Biochemist: The target is the effector binding domain of a bacterial transcription activator from Gammaproteobacteria, and the binder is an 89-residue minibinder. A structure prediction model produced every structure and binding outcome we discuss; none was measured.

Target sequence: MDIRHNEGFSVTGFTVRTCNLSEQEASTAKIASLWQHFYQQASAHLEAQSSVYGVYSNYESDVSGKYDLTVGATSMSPDCLNGQVELAVPAGKYLVFSAKGEMPAAVINLWQEIWTYFADSDCLHKRAYSYDYERYLDDSSVEICIAID

Starting binder sequence: QSEFDRKIEKAEEEFEKVLRDYEREFLEALRRADGDDPAAVARIVREYEEFQQLAQIQFQQFFFFAFFFRERRRRRRRAAGRRRRRRRQ

Folding the sequences together gives this model.
């Protein structure tokens, strides 16, 4: 895990508002359909340098509350999509955690590492709950950037 | 196709291992928790519920995630092949 001051960037994609509890029921779940929609719209238009992101923002509270999830990519022409949003992820201080391995196990383990890190009473950092994001480098490599105070 | 099927199968195997490992950790944490500390037990249960929610979300989206990166590799391969053909012409 590393501290970085990341530059701001923009992601072109699609957004839903949800919470982890509502994702447990098929009638209210939105995240899988969000990825399906992004796949259907964007997969033909990605460039070699495009990074694929899941961006968590507009937190109601912490991991237990509502949030926005934006699934999208960088370096992709918005002219190729219908109904897309462009989300500006701000420059700022982030803790960066990385993993390689089979998905979804690798990203699940990585989130657990992150939650354990911040739950430690001696943790030097506090989550801002502003912008957090998963950056998928390929189908087996992910970075998770956590905004900190 | 068969390489993709093997990748899906391996991913599912690793996912099931993660579920088993965290369940074992949860049960062990409950065993170590003193029954006289209800706050510690509640925290352990809440953390395991949060894990289960995360795991389900990540697994439900995995199928579309896998197809997305399969298609991205196909696009990259076609683009690379097209560039080689143009240079030869």

The first candidate changes helix 1 of the binder twice: A to G at position 11 and Y to R at position 22. A11 lies lightly against the target's E102, M103 and P104, while Y22 hydrogen-bonds to the target's N109 and rests on its Q112. Is binding lost with this pair?

Structural biologist: No, it's predicted to be gained, by a plain margin. Yet G11 keeps the same light contacts, and R22 only grazes Q112. The contacts don't explain the gain, and the two substitutions can't be separated. G11 and R22 are both carried forward.

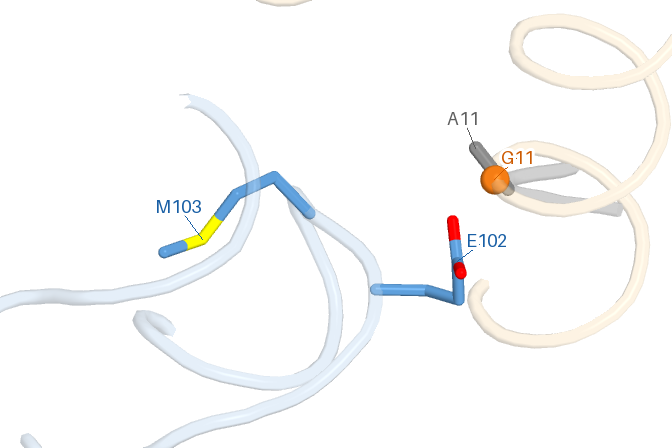
A to G at position 11, near target residues E102 and M103; the old side chain is gray, the new one orange and the target's residues blue. Only one of the repeated predictions is pictured each time, with dashes for its possible hydrogen bonds; the text follows the consensus of the predictions, so the two can differ.

Biochemist: Now V to L at position 18 in helix 1, with Q to P at 61 and F to I at 65 in helix 2. V18 touches the target's A105. Q61 stacks against W35 and hydrogen-bonds to it, and F65 reaches Y39, M103, Y136 and D139. Compared with the best design so far, has binding improved?

Structural biologist: No, predicted binding is on a par, so the best design stays as it was. L18 adds I108 to its contact with A105. P61 still lies against W35 but loses the hydrogen bond, and I65 touches only W35 and Y136. Perhaps the extra nonpolar contact at 18 offsets some of what is lost.

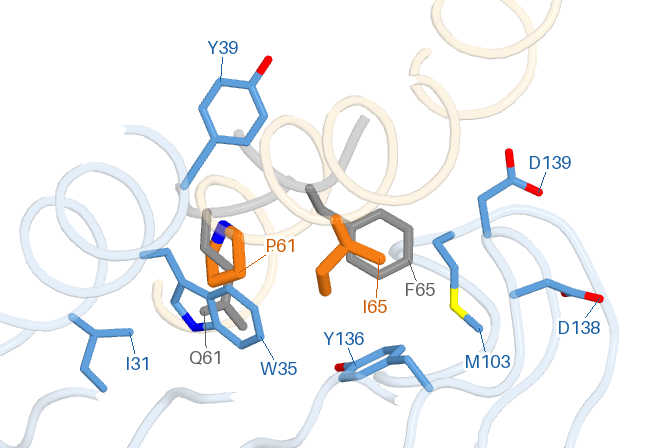
F to I at position 65 and Q to P at position 61, with target residues I31, W35, Y39, M103, Y136, D138 and D139.

Biochemist: Next, R to W at position 22, A to T at 55 and F to L at 62. R22 grazes the target's Q112, A55 in helix 2 lightly meets I108, and F62, also in helix 2, sits on M103 and P104. Relative to the best design so far, would this raise or lower binding?

Structural biologist: Lower it, most likely, and by a large predicted margin. The model doesn't settle on a trustworthy arrangement for this candidate, so there are no new contacts to interpret. Any of the three could be responsible.

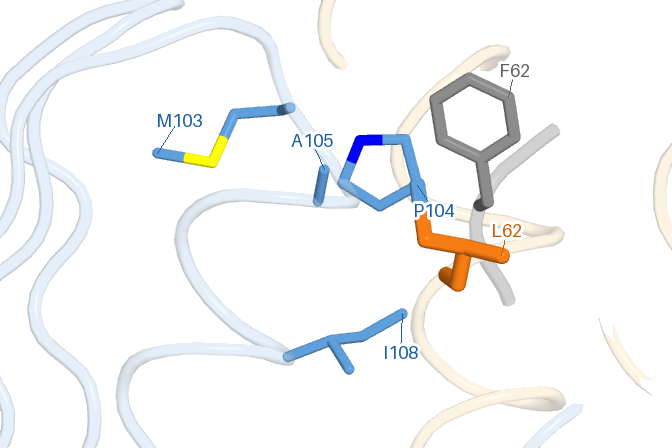
F to L at position 62, with target residues M103, P104, A105 and I108.

Biochemist: Thinking about E to D at position 14 in helix 1, together with F to Y at 64 in helix 2. E14 lies against the target's E102, and F64 against A32, Q36 and Y39. Worth it?

Structural biologist: Probably not; binding is predicted to fall, though not drastically. D14 makes only slight contact with E102 and A105. Y64 gains a hydrogen bond to Q36 and touches W35, but loses Y39. The shorter acid at 14 may simply reach less of the target, though Y64 could share the blame.

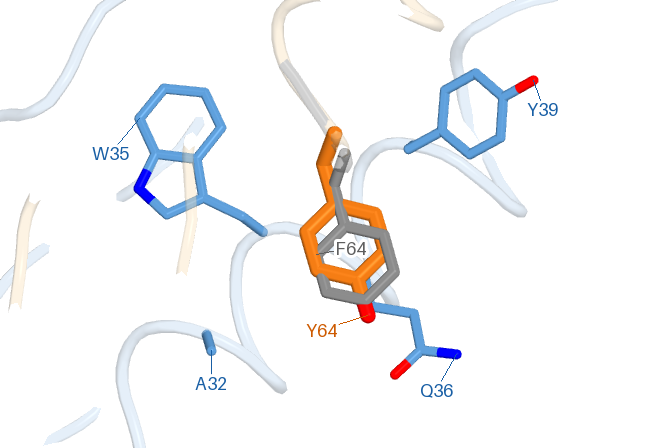
F to Y at position 64, with target residues A32, W35, Q36 and Y39.

Biochemist: Consider K to R at position 10, E to Q at 50 and Q to P at 61. K10 in helix 1 contacts the target's E102, E50 at the start of helix 2's contacts leans on W115, and Q61 stacks on W35 and hydrogen-bonds to it. Would this bind weaker than the best design so far, or stronger?

Structural biologist: Weaker, most likely, with a large predicted drop. The binder shifts on the target. R10 finds no lasting partner, Q50 only skims Q112 and T116, and P61 keeps W35 without the hydrogen bond. K7, which was not changed, loses its salt bridges to the target's E102 and D139. Losing those paired charges is a likely cost, but which substitution causes the shift is unclear.

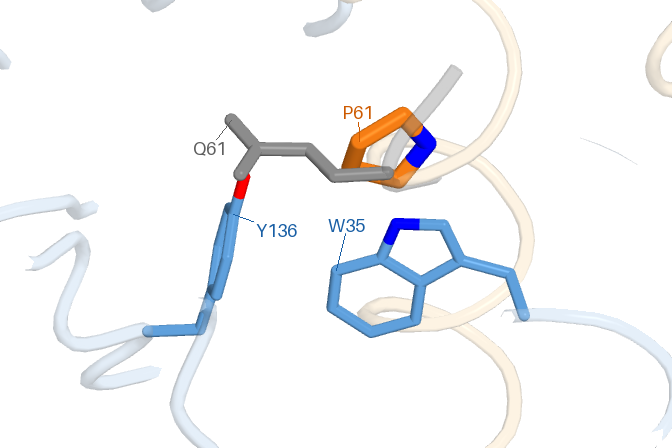
Q to P at position 61, with the old binder laid onto the new pose and target residues W35 and Y136.

Biochemist: That brings us to K7 itself: K to P at position 7, plus E to A at 14. K7 forms salt bridges with the target's E102 and D139, and E14 rests against E102. In what direction, if any, would this move binding?

Structural biologist: Downward, and the predicted loss is large. P7 merely skims E102, while A14 still touches it. Proline has no charge to pair with the two acids, which probably hurts, although the change at 14 came along too.

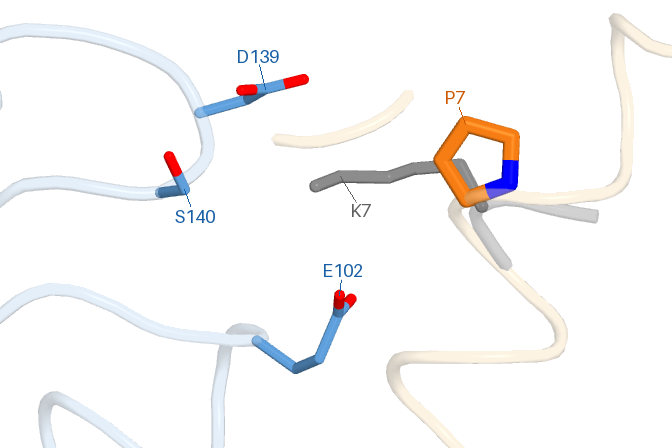
K to P at position 7, with target residues E102, D139 and S140.

Biochemist: What about K to Y at position 7 with two changes in helix 2, F to Q at 68 and F to R at 69? K7 has the same two salt bridges, F68 nestles among the target's Y39, S43, L46 and V52, and F69 covers D138 and D139. Is binding lost?

Structural biologist: Yes, predicted binding declines sharply. Y7 has only slight contact with D139, and Q68 keeps Y39 alone. R69 does gain a salt bridge with D139, but that doesn't rescue the candidate. A polar side chain at 68 probably suits the nonpolar L46 and V52 poorly.

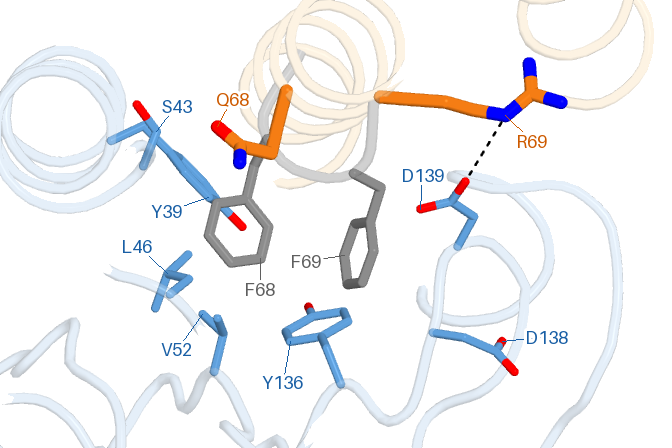
F to Q at position 68 and F to R at position 69, with target residues Y39, S43, L46, V52, Y136, D138 and D139.

Biochemist: Next is Q to N at position 58 with F to K at 69, both in helix 2. Q58 lies on the target's V107 and I108 and hydrogen-bonds to E134; F69 covers D138 and D139. Has binding improved over the best design so far?

Structural biologist: No, binding is predicted to decline by a wide margin. The modelled complex is too uncertain to read contacts from, so the cause stays open. Lysine's charge could in principle suit the acids near 69, but the prediction gives that no support.

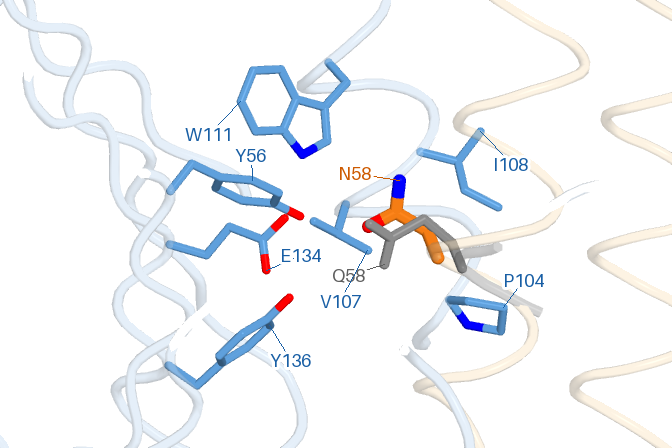
Q to N at position 58, with target residues Y56, P104, V107, I108, W111, E134 and Y136.

Biochemist: Three more in helix 2: Q to E at position 56, F to Y at 62 and F to T at 64. Q56 touches the target's Q24, F62 sits on M103 and P104, and F64 on A32, Q36 and Y39. Would this raise or lower binding relative to the best design so far?

Structural biologist: Lower it, most likely, and heavily by prediction. Y62 keeps both of its neighbors, but E56 only grazes Q24, and T64 has slight contact with A32 and Q36 and none with Y39. Threonine is much smaller than phenylalanine, so lost nonpolar surface at 64 is a reasonable suspect, not a proven one.

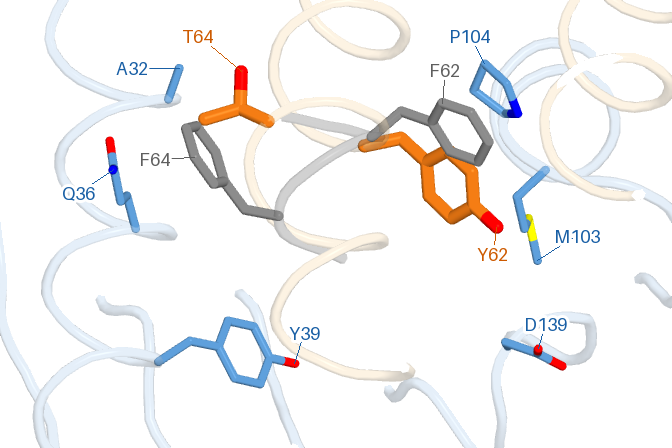
F to T at position 64 and F to Y at position 62, with target residues A32, Q36, Y39, M103, P104 and D139.

Biochemist: Thinking about F to L at position 64, F to Y at 68 and R to Y at 73. F64 meets the target's A32, Q36 and Y39; F68 meets Y39, S43, L46 and V52; and R73, further along helix 2, forms a salt bridge with D139. Worth it?

Structural biologist: Probably not; a large fall in binding is predicted. L64 touches A32, W35 and Q36, and Y68 keeps all its neighbors but S43. Y73 has no stable contact with the target. Tyrosine can't replace arginine's positive charge beside D139, which may explain part of the loss.

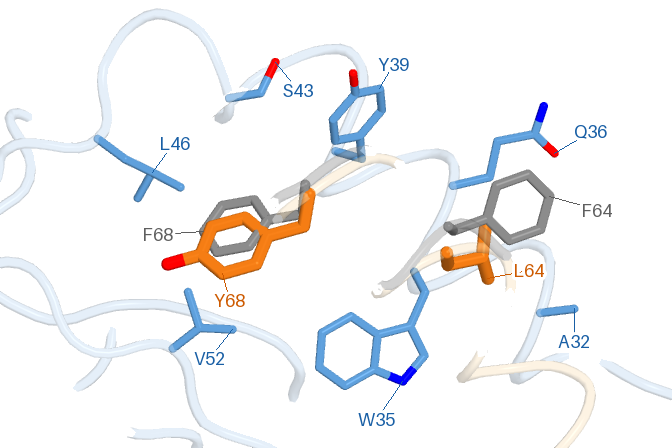
F to Y at position 68 and F to L at position 64, with target residues A32, W35, Q36, Y39, S43, L46 and V52.

Biochemist: Here we have R to T at position 22, E to A at 50 and E to K at 71. R22 grazes the target's Q112, E50 leans on W115, and E71 in helix 2 lightly meets S43. Weaker than the best design so far, or stronger?

Structural biologist: Weaker, most likely, and by a lot in the prediction. T22 actually sits more firmly, on Q112 and W115, and K71 reaches Y39. A50 swaps W115 for V63. Elsewhere, K7 loses its contacts with D139, salt bridge included, which may matter more than the local gains.

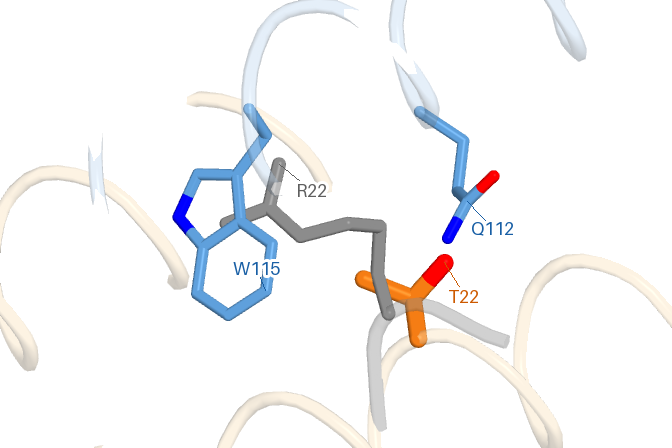
R to T at position 22, with the old binder laid onto the new pose and target residues Q112 and W115.

Biochemist: Now F to V at position 15, Q to F at 60 and F to Y at 69. F15 in helix 1 rests on the target's P104 and I108, Q60 in helix 2 grazes E23 and A32, and F69 covers D138 and D139. In what direction would this move binding?

Structural biologist: Downward, with a large predicted loss. V15 retains only a slight touch on P104, F60 settles on A32, and Y69 keeps D138 but not D139. K7's salt bridges disappear as well. Valine's smaller side chain probably covers less nonpolar surface, but the three changes remain entangled.

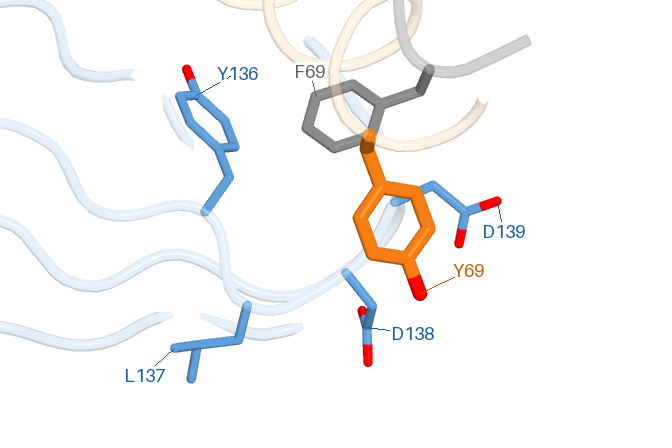
F to Y at position 69, with target residues Y136, L137, D138 and D139.

Biochemist: Another helix 2 pair: L to E at position 54 and F to W at 65. L54 lies among the target's I108, W111, Q112 and W115, and F65 among Y39, M103, Y136 and D139. Is binding lost?

Structural biologist: Yes, predicted binding declines severely. W65 makes broad contact with W35, M103, Y136, D138 and D139. E54 keeps W111 and W115 but loses I108, and its negative charge now lies near the target's E134. A charged group in a largely nonpolar spot, close to a like charge, is the likelier problem.

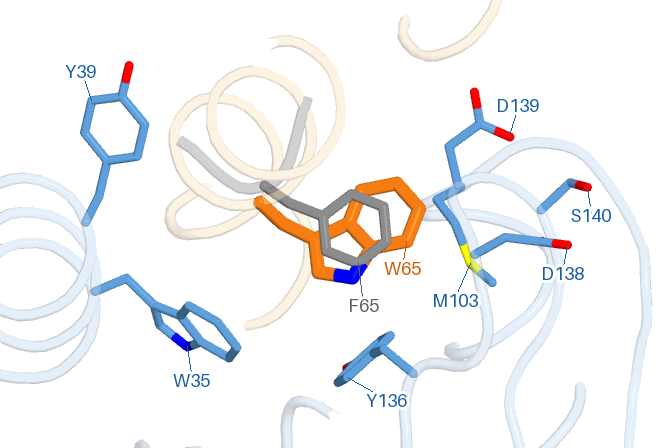
F to W at position 65, with target residues W35, Y39, M103, Y136, D138, D139 and S140.

Biochemist: Suppose helix 2 takes Q to M at position 58, F to L at 64 and F to M at 69. Q58 touches the target's V107 and I108 and hydrogen-bonds to E134; F64 meets A32, Q36 and Y39; F69 covers D138 and D139. Is this an improvement on the best design so far?

Structural biologist: No, binding is predicted to be on a par, and the best design is unchanged. M58 keeps V107 and I108 without the hydrogen bond, L64 keeps only Q36, and M69 keeps both aspartates. All three newcomers are sizable and nonpolar, which may be why the trio is tolerated.

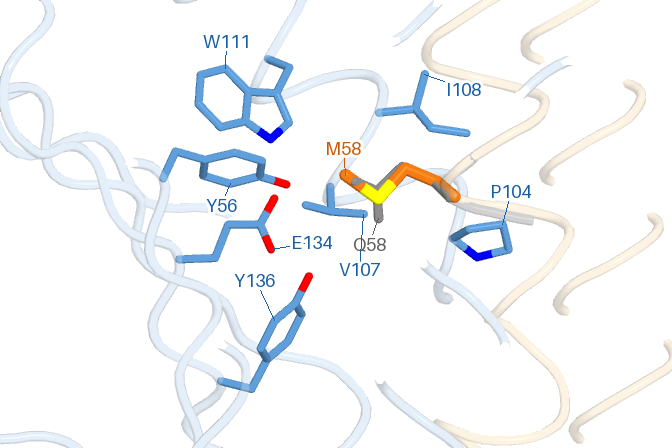
Q to M at position 58, with target residues Y56, P104, V107, I108, W111, E134 and Y136.

Biochemist: Position 58 again, this time Q to R, with Q to F at 56. Q58 has the contacts just described, and Q56 touches the target's Q24. Would binding be raised or lowered relative to the best design so far?

Structural biologist: Lower it, most likely, by a plain predicted margin. R58 looks good locally: a salt bridge with E134, hydrogen bonds to Y56 and Y136, and contact with P104, V107 and I108. But F56 finds no lasting partner, and the unchanged F51 loses I108 and Q112. Those losses may outweigh the new charge pairing.

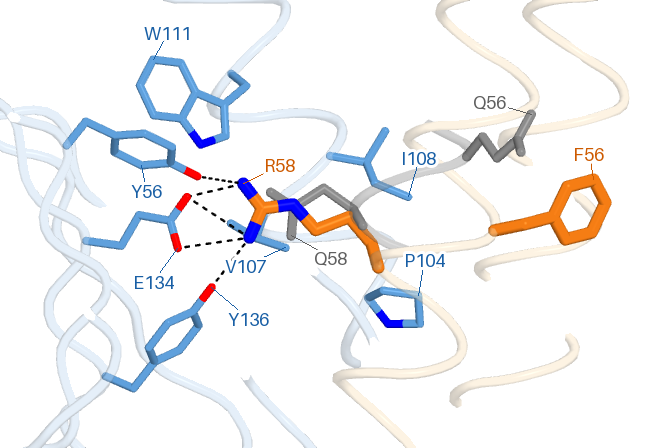
Q to R at position 58 and Q to F at position 56, with target residues Y56, P104, V107, I108, W111, E134 and Y136.

Biochemist: Thinking about A to V at position 55 and F to V at 69. A55 lightly meets the target's I108, and F69 covers D138 and D139. Worth it?

Structural biologist: Probably not; binding is predicted to fall a long way. V55 makes fuller contact with I108, but V69 touches only D139. The smaller side chain at 69 gives up coverage, a plausible reason, though V55 can't be cleared.

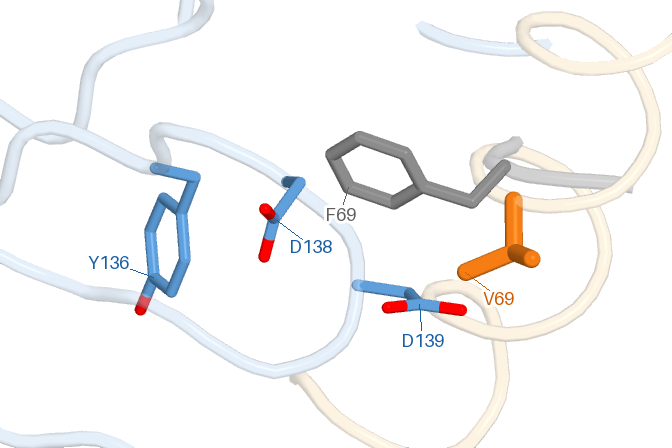
F to V at position 69, with target residues Y136, D138 and D139.

Biochemist: Back in helix 1: K to P at position 7, K to R at 10 and V to L at 18. K7 holds its salt bridges to the target's E102 and D139, K10 contacts E102, and V18 contacts A105. Weaker than the best design so far, or stronger?

Structural biologist: Weaker, most likely, a plain drop in the prediction. R10 forms a salt bridge with E102, and L18 touches both A105 and I108. P7 only brushes E102 and D139. The lost charge pairing at 7 probably isn't fully repaid by the gain at 10.

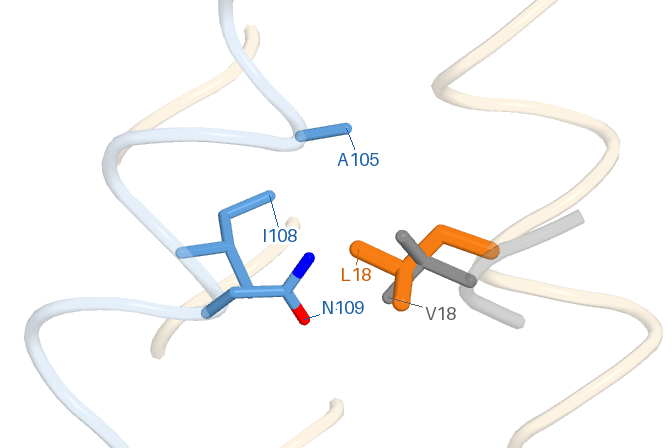
V to L at position 18, with target residues A105, I108 and N109.

Biochemist: And K to P at position 10 with E to S at 71? K10 contacts the target's E102, and E71 lightly meets S43. In what direction does binding go?

Structural biologist: Downward, by a large predicted amount. P10 barely reaches E102, and S71 has no stable contact. K7's salt bridges to E102 and D139 vanish too. Proline tends to disrupt a helix, so the change at 10 may disturb its neighbor K7, though that is only an inference.

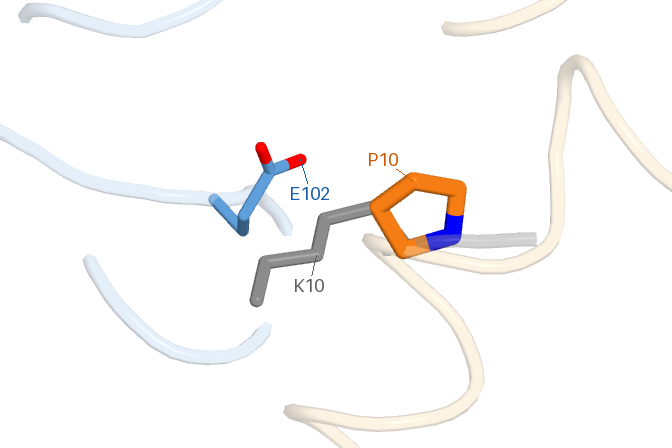
K to P at position 10, with target residue E102.

Biochemist: Next, E to Q at position 50, Q to K at 61 and F to I at 65. E50 leans on the target's W115; Q61 stacks on W35 and hydrogen-bonds to it; F65 meets Y39, M103, Y136 and D139. Is binding lost?

Structural biologist: No, it's predicted to be gained, by a plain margin. Q50 stays on W115, and I65 keeps Y136 and meets W35. K61 still lies on W35 while adding a salt bridge with E134 and a hydrogen bond to Y136. That new charge pairing is the most visible reason, but no candidate tests it alone. All three substitutions are carried forward.

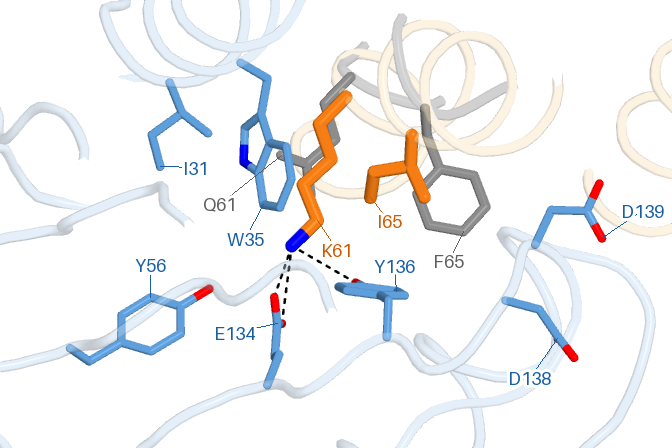
Q to K at position 61 and F to I at position 65, with target residues I31, W35, Y56, E134, Y136, D138 and D139.

Biochemist: Which design is the overall best, then?

Structural biologist: This last one. It carries G11, R22, Q50, K61 and I65, and is predicted to bind better than the starting design.

Final binder sequence: QSEFDRKIEKGEEEFEKVLRDREREFLEALRRADGDDPAAVARIVREYEQFQQLAQIQFQKFFFIAFFFRERRRRRRRAAGRRRRRRRQ

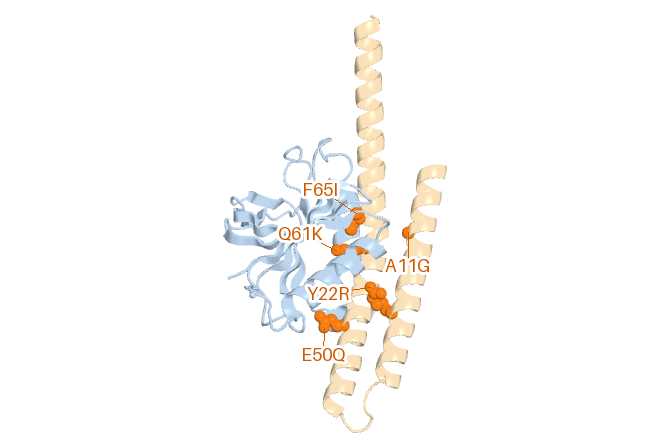
The whole final complex, with the target pale blue, the binder pale orange and the side chains that differ from the start shown as orange spheres.

Biochemist: So what does this target want from a binder?

Structural biologist: The predictions favor positive charge facing its acidic patches. Lysine at 7 pairs with E102 and D139, and every candidate that replaces it is predicted to weaken. Arginine at 73 also pairs with D139, and lysine at 61 pairs with E134. At 10, lysine is the safer choice: arginine appears only in weaker candidates, even where it forms a salt bridge.

Biochemist: And the nonpolar positions?

Structural biologist: They carry much of helix 2's interface. Position 54 favors a nonpolar side chain against the target's tryptophans, not a negative charge. Phenylalanine is the best-supported choice at 62 and 68. At 69, phenylalanine or methionine appears acceptable, while valine, tyrosine, lysine and arginine all occur in much weaker candidates. Position 64 may accept leucine, with mixed evidence, but tyrosine and threonine fare poorly. Isoleucine suits 65. In helix 1, phenylalanine at 15 looks worth keeping, and 18 takes valine or leucine.

Biochemist: What should a designer avoid?

Structural biologist: Proline at 7 or 10, and trading nonpolar bulk for polar or small side chains along helix 2. It's also unwise to chase one attractive contact: arginine at 58 and at 69 each gains a salt bridge in a candidate predicted to be weaker. Every candidate combines substitutions, so these are leanings about positions, not proven single effects.